The surface our binder covered lay on an endonuclease domain-containing protein from Alphaproteobacteria. It took in a strand and the face of a nearby helix, with hydrophobic side chains set among polar and charged ones.

This was the target: MRLEGPHRDIARRLRSEMTPPEIALWQALRRNDVGLRFRRQYPAGQYVLDFYCAPAKLAIEVDGEAHLRGDRPDQDAVRDAWLKSRGVAVLRYPAREVLDNIDGVVRQIFAVALERRERFRS

And this was the starting design, a minibinder of 66 residues: MLEQERRALRFHVRRLRAHVRSGKASETFVRNGFEIVDIITEDPELRREYKRRVRELLEEWKRRQQ

A model of the two together, with the target as the first chain:
């Protein structure tokens, strides 16, 4: 049996190793009534996105404390530019805010996702 | 259509304002407001107008932290 590509296998493993803020956000995103499906740990090219909504082409990233201190800001810019070239928008949230303001984060995410889905339907 | 984008931008600012005034928003949450303007529209005049409004909300948020 031929092994799957590394990005697909990596994405499967990452889905089983989500951090507490990623789990909290996932549970909130899956309880929506608006018909938007978010995929967790979604493989996109050489990257794995924390969450992705295909109808909205919207990626959500949950950033830990070390990331927020700017350890690799140029790498974030390269990743975002690549996603933008594929028509994908990115929203980032600090892990602490996901835990402290989950309702606000989720409402912001769905407002953007609904607007983008309507834009792509027309 | 620019009219649909303008409507979405008005809702975005209204919701962001409510979060600022409720005291629940972090600085990062408010700063996402700039990215959301770019997501909603590519029109440079709408971007300028609505980023100005987000900037005003960020300044209000900063005042409320005192």
């Amino acid at each position: 049996m031929r092994l799957e590509g590394p990005h697909r296998d990596i994405a499967r493993r990452l889905r089983s190793e989500m951090t507490p803020p990623e789990i909290a956000l996932w549970q909130a995103l899956r309880r929506n009534d608006v018909g938007l499906r978010f995929r967790r740990q979604y493989p996109a090219g050489q990257y794995v996105l924390d969450f992705y909504c295909a109808p909205a082409k919207l990626a959500i990233e949950v950033d830990g404390e070390a990331h927020l201190r700017g350890d690799r800001p140029d790498q974030d810019a390269v990743r975002d530019a690549w996603l933008k070239s594929r028509g994908v928008a990115v929203l980032r949230y600090p892990a602490r805010e996901v835990l402290d303001n989950i309702d606000g984060v989720v409402r912001q995410i769905f407002a953007v996702a609904l607007e983008r889905r309507e834009r792509f339907r027309s | 259509m620019l009219e649909q984008e303008r409507r979405a931008l008005r809702f975005h600012v209204r919701r962001l304002r409510a979060h600022v005034r409720s005291g629940k928003a972090s600085e990062t949450f408010v700063r996402n407001g700039f990215e959301i303007v770019d997501i909603i529209t590519e029109d440079p005049e709408l971007r300028r107008e609505y980023k100005r409004r987000v900037r005003e909300l960020l300044e209000e948020w900063k005042r409320r932290q005192q």

The binder's second helix made most of the contact, lying across the target's strand and helix, with its first helix and the connecting loop alongside. Each candidate carried one or two replacements in the best binder so far, which I'll call the template. Every structure and every effect on binding was a computer model's judgment, and none was measured.

We began in the binder's loop, with K24→I and S26→T. K24 grazed the target's N101, while S26 hydrogen-bonded to the target's E97 through both backbone and side chain. The predicted interface was far worse than the template's, and the binder could no longer be placed with confidence. Two branched side chains may have distorted the loop, though neither was tested alone.

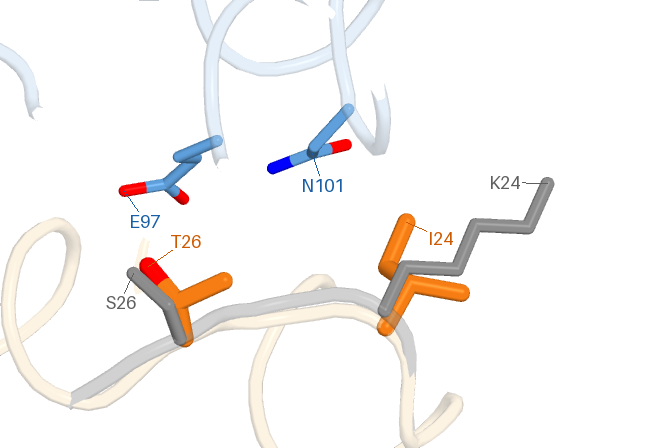
S26→T and K24→I are laid onto the template's pose near target E97 and N101, with old side chains gray, new ones orange and target residues blue. Only one of the repeated predictions is pictured each time, with dashes for its possible hydrogen bonds; a bond that most other predictions lack is treated as absent in the text.

The next candidate paired F29→Y with I36→S in the second helix. F29 rested against target E97, G104 and Q108, and I36 against target L91, Q108 and V112. With both replacements in place, modelled binding was far weaker. No reliable pose emerged. Serine probably left a hydrophobic patch uncovered, but the tyrosine could have contributed too.

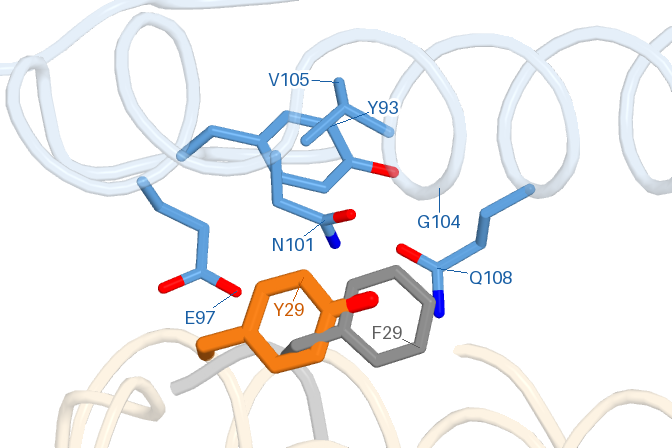
F29→Y is shown among target Y93, E97, G104, V105 and Q108.

L16→Y changed a first-helix residue that had no lasting contact with the target. Swapped into the template, it was predicted to impair binding severely. The binder's placement became uncertain. Contacts did not explain this, although a bulky ring might have upset the packing between the binder's own helices.

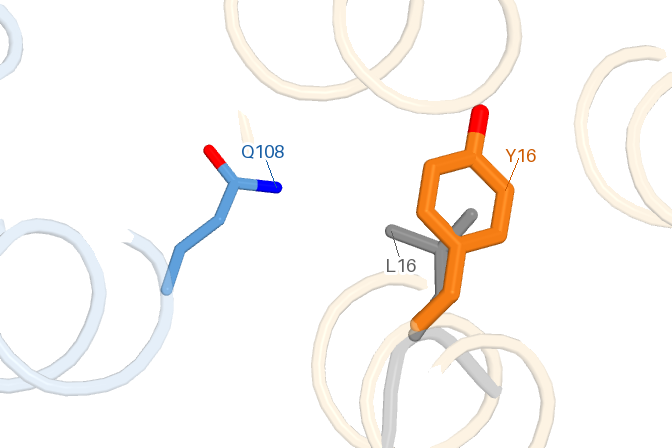
L16→Y is shown with target Q108.

Then came T28→I with N32→G. T28 leaned on target P94, and N32 hydrogen-bonded to the backbone of target R92. The pair badly compromised computed affinity, leaving no trustworthy pose. Glycine has no side chain to reach the strand and tends to loosen helices, so it was a plausible cause, though not an isolated one.

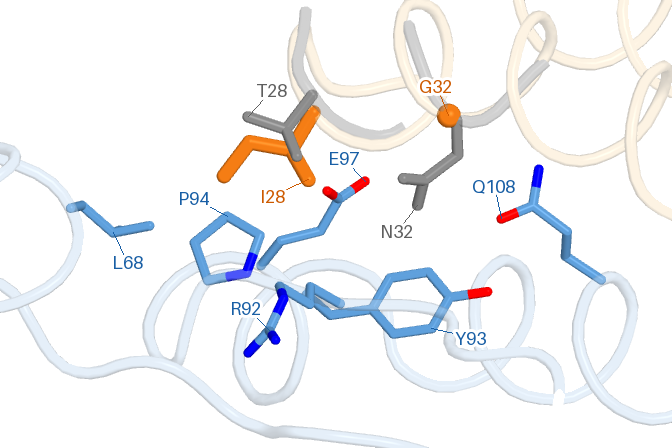
T28→I and N32→G are laid onto the template's pose near target R92, Y93, P94, E97 and Q108.

S22→K put a lysine in the first helix, where the serine had made no consistent target contact. The result was a predicted loss of affinity. The lysine found no steady partner either, so the contacts offered no explanation.

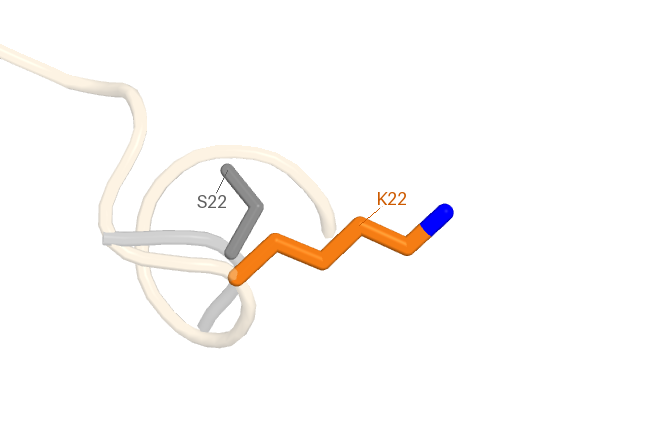
S22→K is shown with the old binder laid onto the new pose and no target residue close enough to draw.

I36→Q changed just the isoleucine that lay against target L91, Q108 and V112. The modelled interface came out far poorer than the template's, with no dependable pose. As with serine earlier, a polar side chain seemed ill suited to facing leucine and valine.

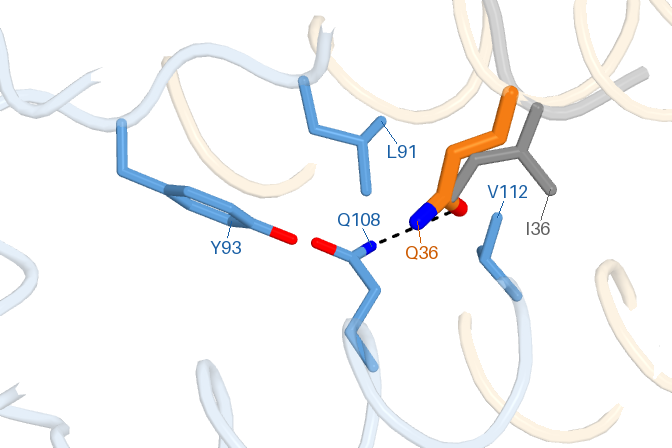
I36→Q is shown against target L91, Y93, Q108 and V112.

K24→E and T41→Q altered two loop residues that only brushed the target, at N101 and R119 respectively. With these in place, binding was expected to be weaker. Binder E24 had no stable contact, Q41 still brushed target R119, and binder E5 gained a salt bridge to that arginine. The bridge apparently could not offset whatever the pair had cost.

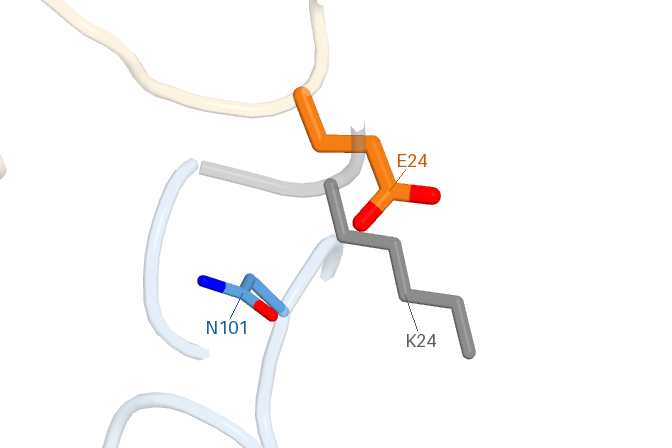
K24→E is shown near target N101.

N32→D exchanged the amide that bonded to the backbone of target R92 for a carboxylate of similar size. This change sharply impaired predicted binding, and the model could not settle on a pose. Asparagine can donate a hydrogen bond to a backbone carbonyl, whereas the aspartate side chain cannot. A missing donor would fit the earlier glycine result as well.

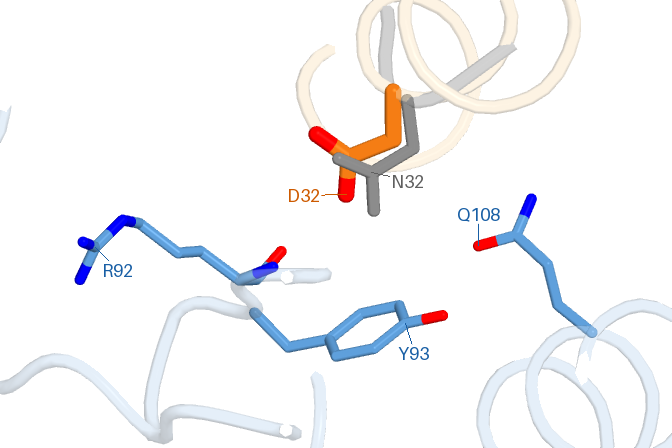
N32→D is laid onto the template's pose beside target R92, Y93 and Q108.

R15→H replaced a first-helix arginine that just reached target A111. It compromised computed affinity. Yet the histidine sat against target G104 and Q108 and hydrogen-bonded to the backbone of that glycine. Added contacts did not guarantee a better design, and here they left the decline unexplained.

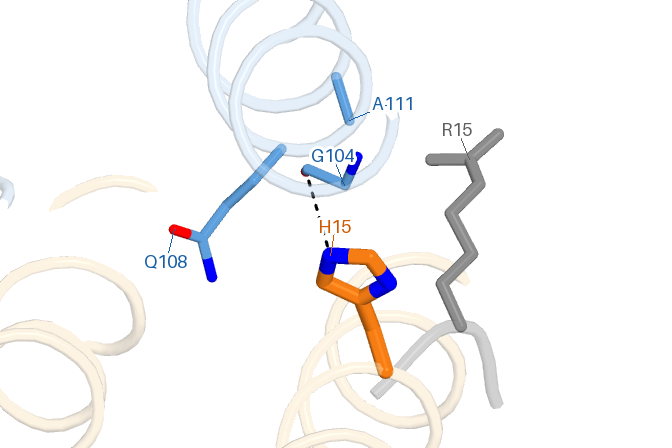
R15→H is shown with target G104, Q108 and A111.

E5→K reversed a charge in the first helix, where the glutamate lightly touched target R119. The prediction was a loss of affinity. The lysine did form a salt bridge with target E115, but repulsion from the nearby arginine may have outweighed it.

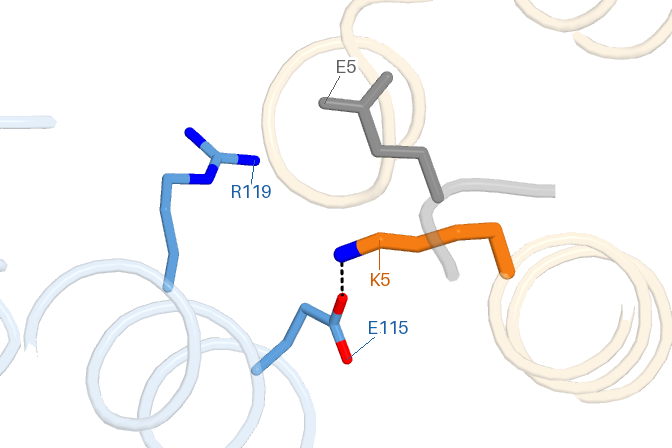
E5→K is shown with target E115 and R119.

R15→M came together with S26→N, changing the arginine near target A111 and the serine bonded to target E97. The predicted interface was about equal to the template's, so the template stayed. Methionine lay against target R107 and Q108, while asparagine touched target E97 without the hydrogen bonds. A gain may have cancelled a loss, or neither mattered much.

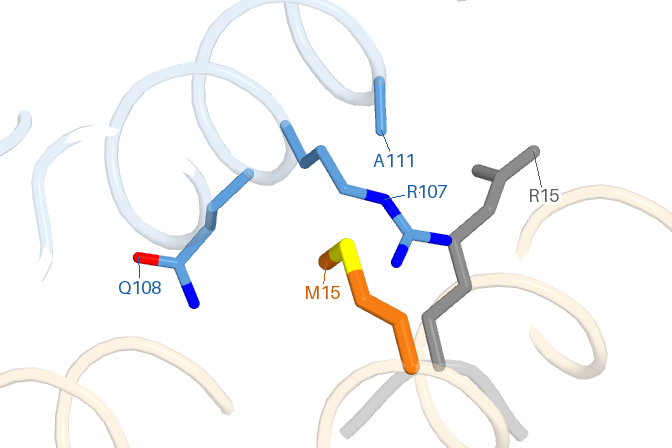
R15→M is shown with target R107, Q108 and A111.

H19→Q replaced a first-helix histidine that rested on target G104. With it in place, modelled binding was stronger. The glutamine hydrogen-bonded to target N101, suggesting that a flexible amide suited this polar edge better than the ring had. This candidate became the template.

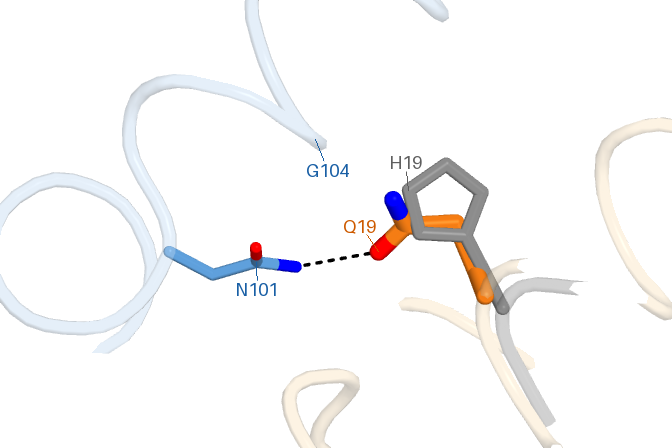
H19→Q is shown with target N101 and G104.

Onto that template went F11→Y and F29→L. F11 had no regular target contact, while F29 now spread over target Y93, E97, G104, V105 and Q108. Together they greatly boosted predicted binding, and both were carried forward with H19→Q.

Binder Y11 still had no steady partner. L29 sat against target G104 and Q108, its backbone hydrogen-bonding to the latter. Binder N32 also gained a bond to target Q108, and binder T28 reached target E97. Meanwhile, binder Q19 lost its bond to target N101, and binder S26 its backbone bond to target E97. The smaller leucine may have let the second helix seat better, but its share could not be separated from the tyrosine's.

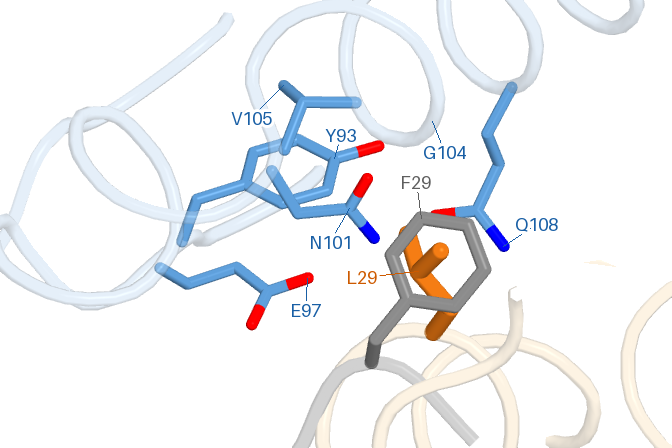
F29→L is shown among target Y93, E97, G104, V105 and Q108.

L29→T then shortened the side chain lying on target G104 and Q108. This replacement heavily compromised expected affinity. The backbone hydrogen bond to target Q108 survived, but the packing vanished, suggesting that threonine was too short and polar to fill the space.

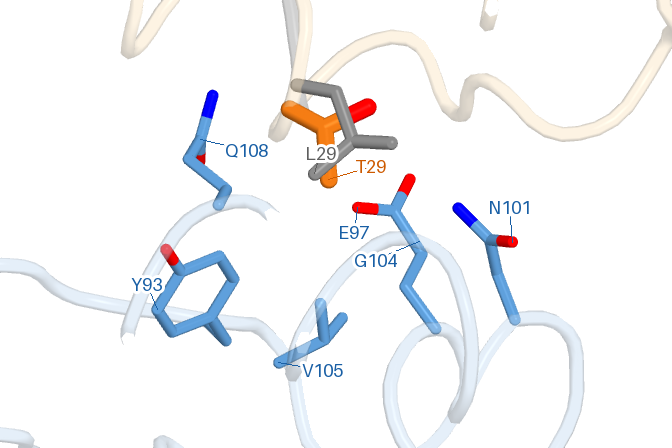
L29→T is shown among target Y93, E97, G104, V105 and Q108.

I36→V trimmed one carbon from the residue touching target L91, Q108 and V112. The outcome was a large predicted loss. Of those partners, valine kept only V112. Being hydrophobic was apparently not enough here without the reach of isoleucine.

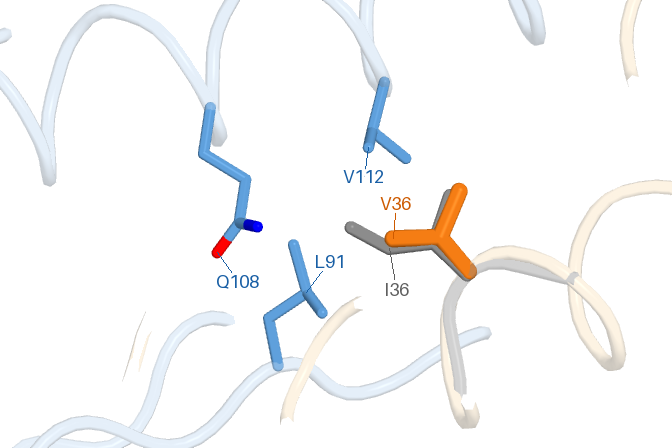
I36→V is shown against target L91, Q108 and V112.

Another candidate combined R15→M with L29→Y. In the template, R15 rested on target A111, and L29 on target G104 and Q108. The computed interface was worse than the template's.

Methionine again met target R107 and Q108. Tyrosine covered the broad patch phenylalanine had occupied and bonded to the backbone of target G104. Binder Y11 reached target A111, binder Q19 and S26 recovered their lost bonds, and binder T28 left target E97. A ring at position 29 may have pushed the binder back toward its earlier seating, though the methionine could also have played a part.

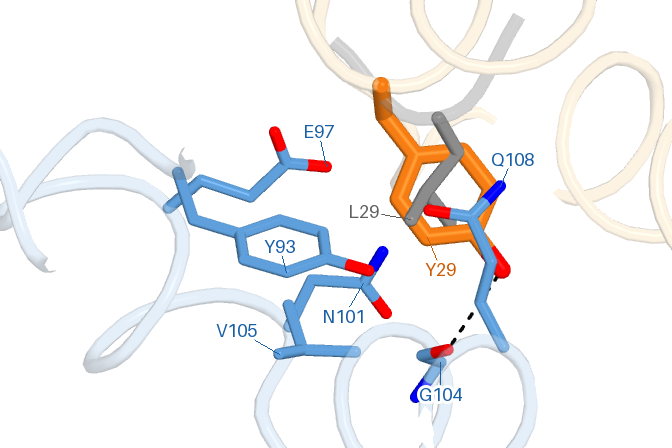
L29→Y is shown among target Y93, E97, G104, V105 and Q108.

The best design overall therefore carried F11→Y, H19→Q and F29→L. Its interface was modelled with confidence, and it was predicted to bind far better than the start.

This was its sequence: MLEQERRALRYHVRRLRAQVRSGKASETLVRNGFEIVDIITEDPELRREYKRRVRELLEEWKRRQQ

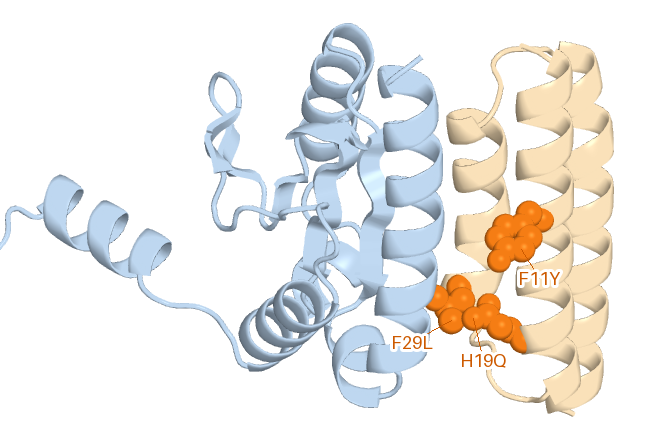
The whole final complex is shown with the target pale blue, the binder pale orange and the side chains changed by F11→Y, H19→Q and F29→L as orange spheres.

So what did this target want from a binder? The predictions favored a second helix with closely fitted aliphatic side chains. At binder position 36, that meant isoleucine across target L91, Q108 and V112. At 29, it meant leucine against target G104 and Q108, although its advantage over aromatic rings came only from paired replacements. Between them, the predictions favored asparagine at 32, bonding to target Q108 and the backbone of target R92.

At one end of that helix, binder S26 and T28 held the region around target P94 and E97. At the other, binder I39 covered target A89, L91, V112 and R116, and the backbones of binder I39 and I40 bonded to target R119, though neither isoleucine was ever varied. In the first helix, glutamine was preferred to histidine at 19, even though its hydrogen bond did not persist.

The predictions argued against polar or shorter side chains at binder position 36, threonine at 29, losing the amide at 32, tyrosine at 16, histidine at 15, and lysine at 5 or 22. Overall, they favored a close fit at the center of the interface over extra salt bridges at its rim.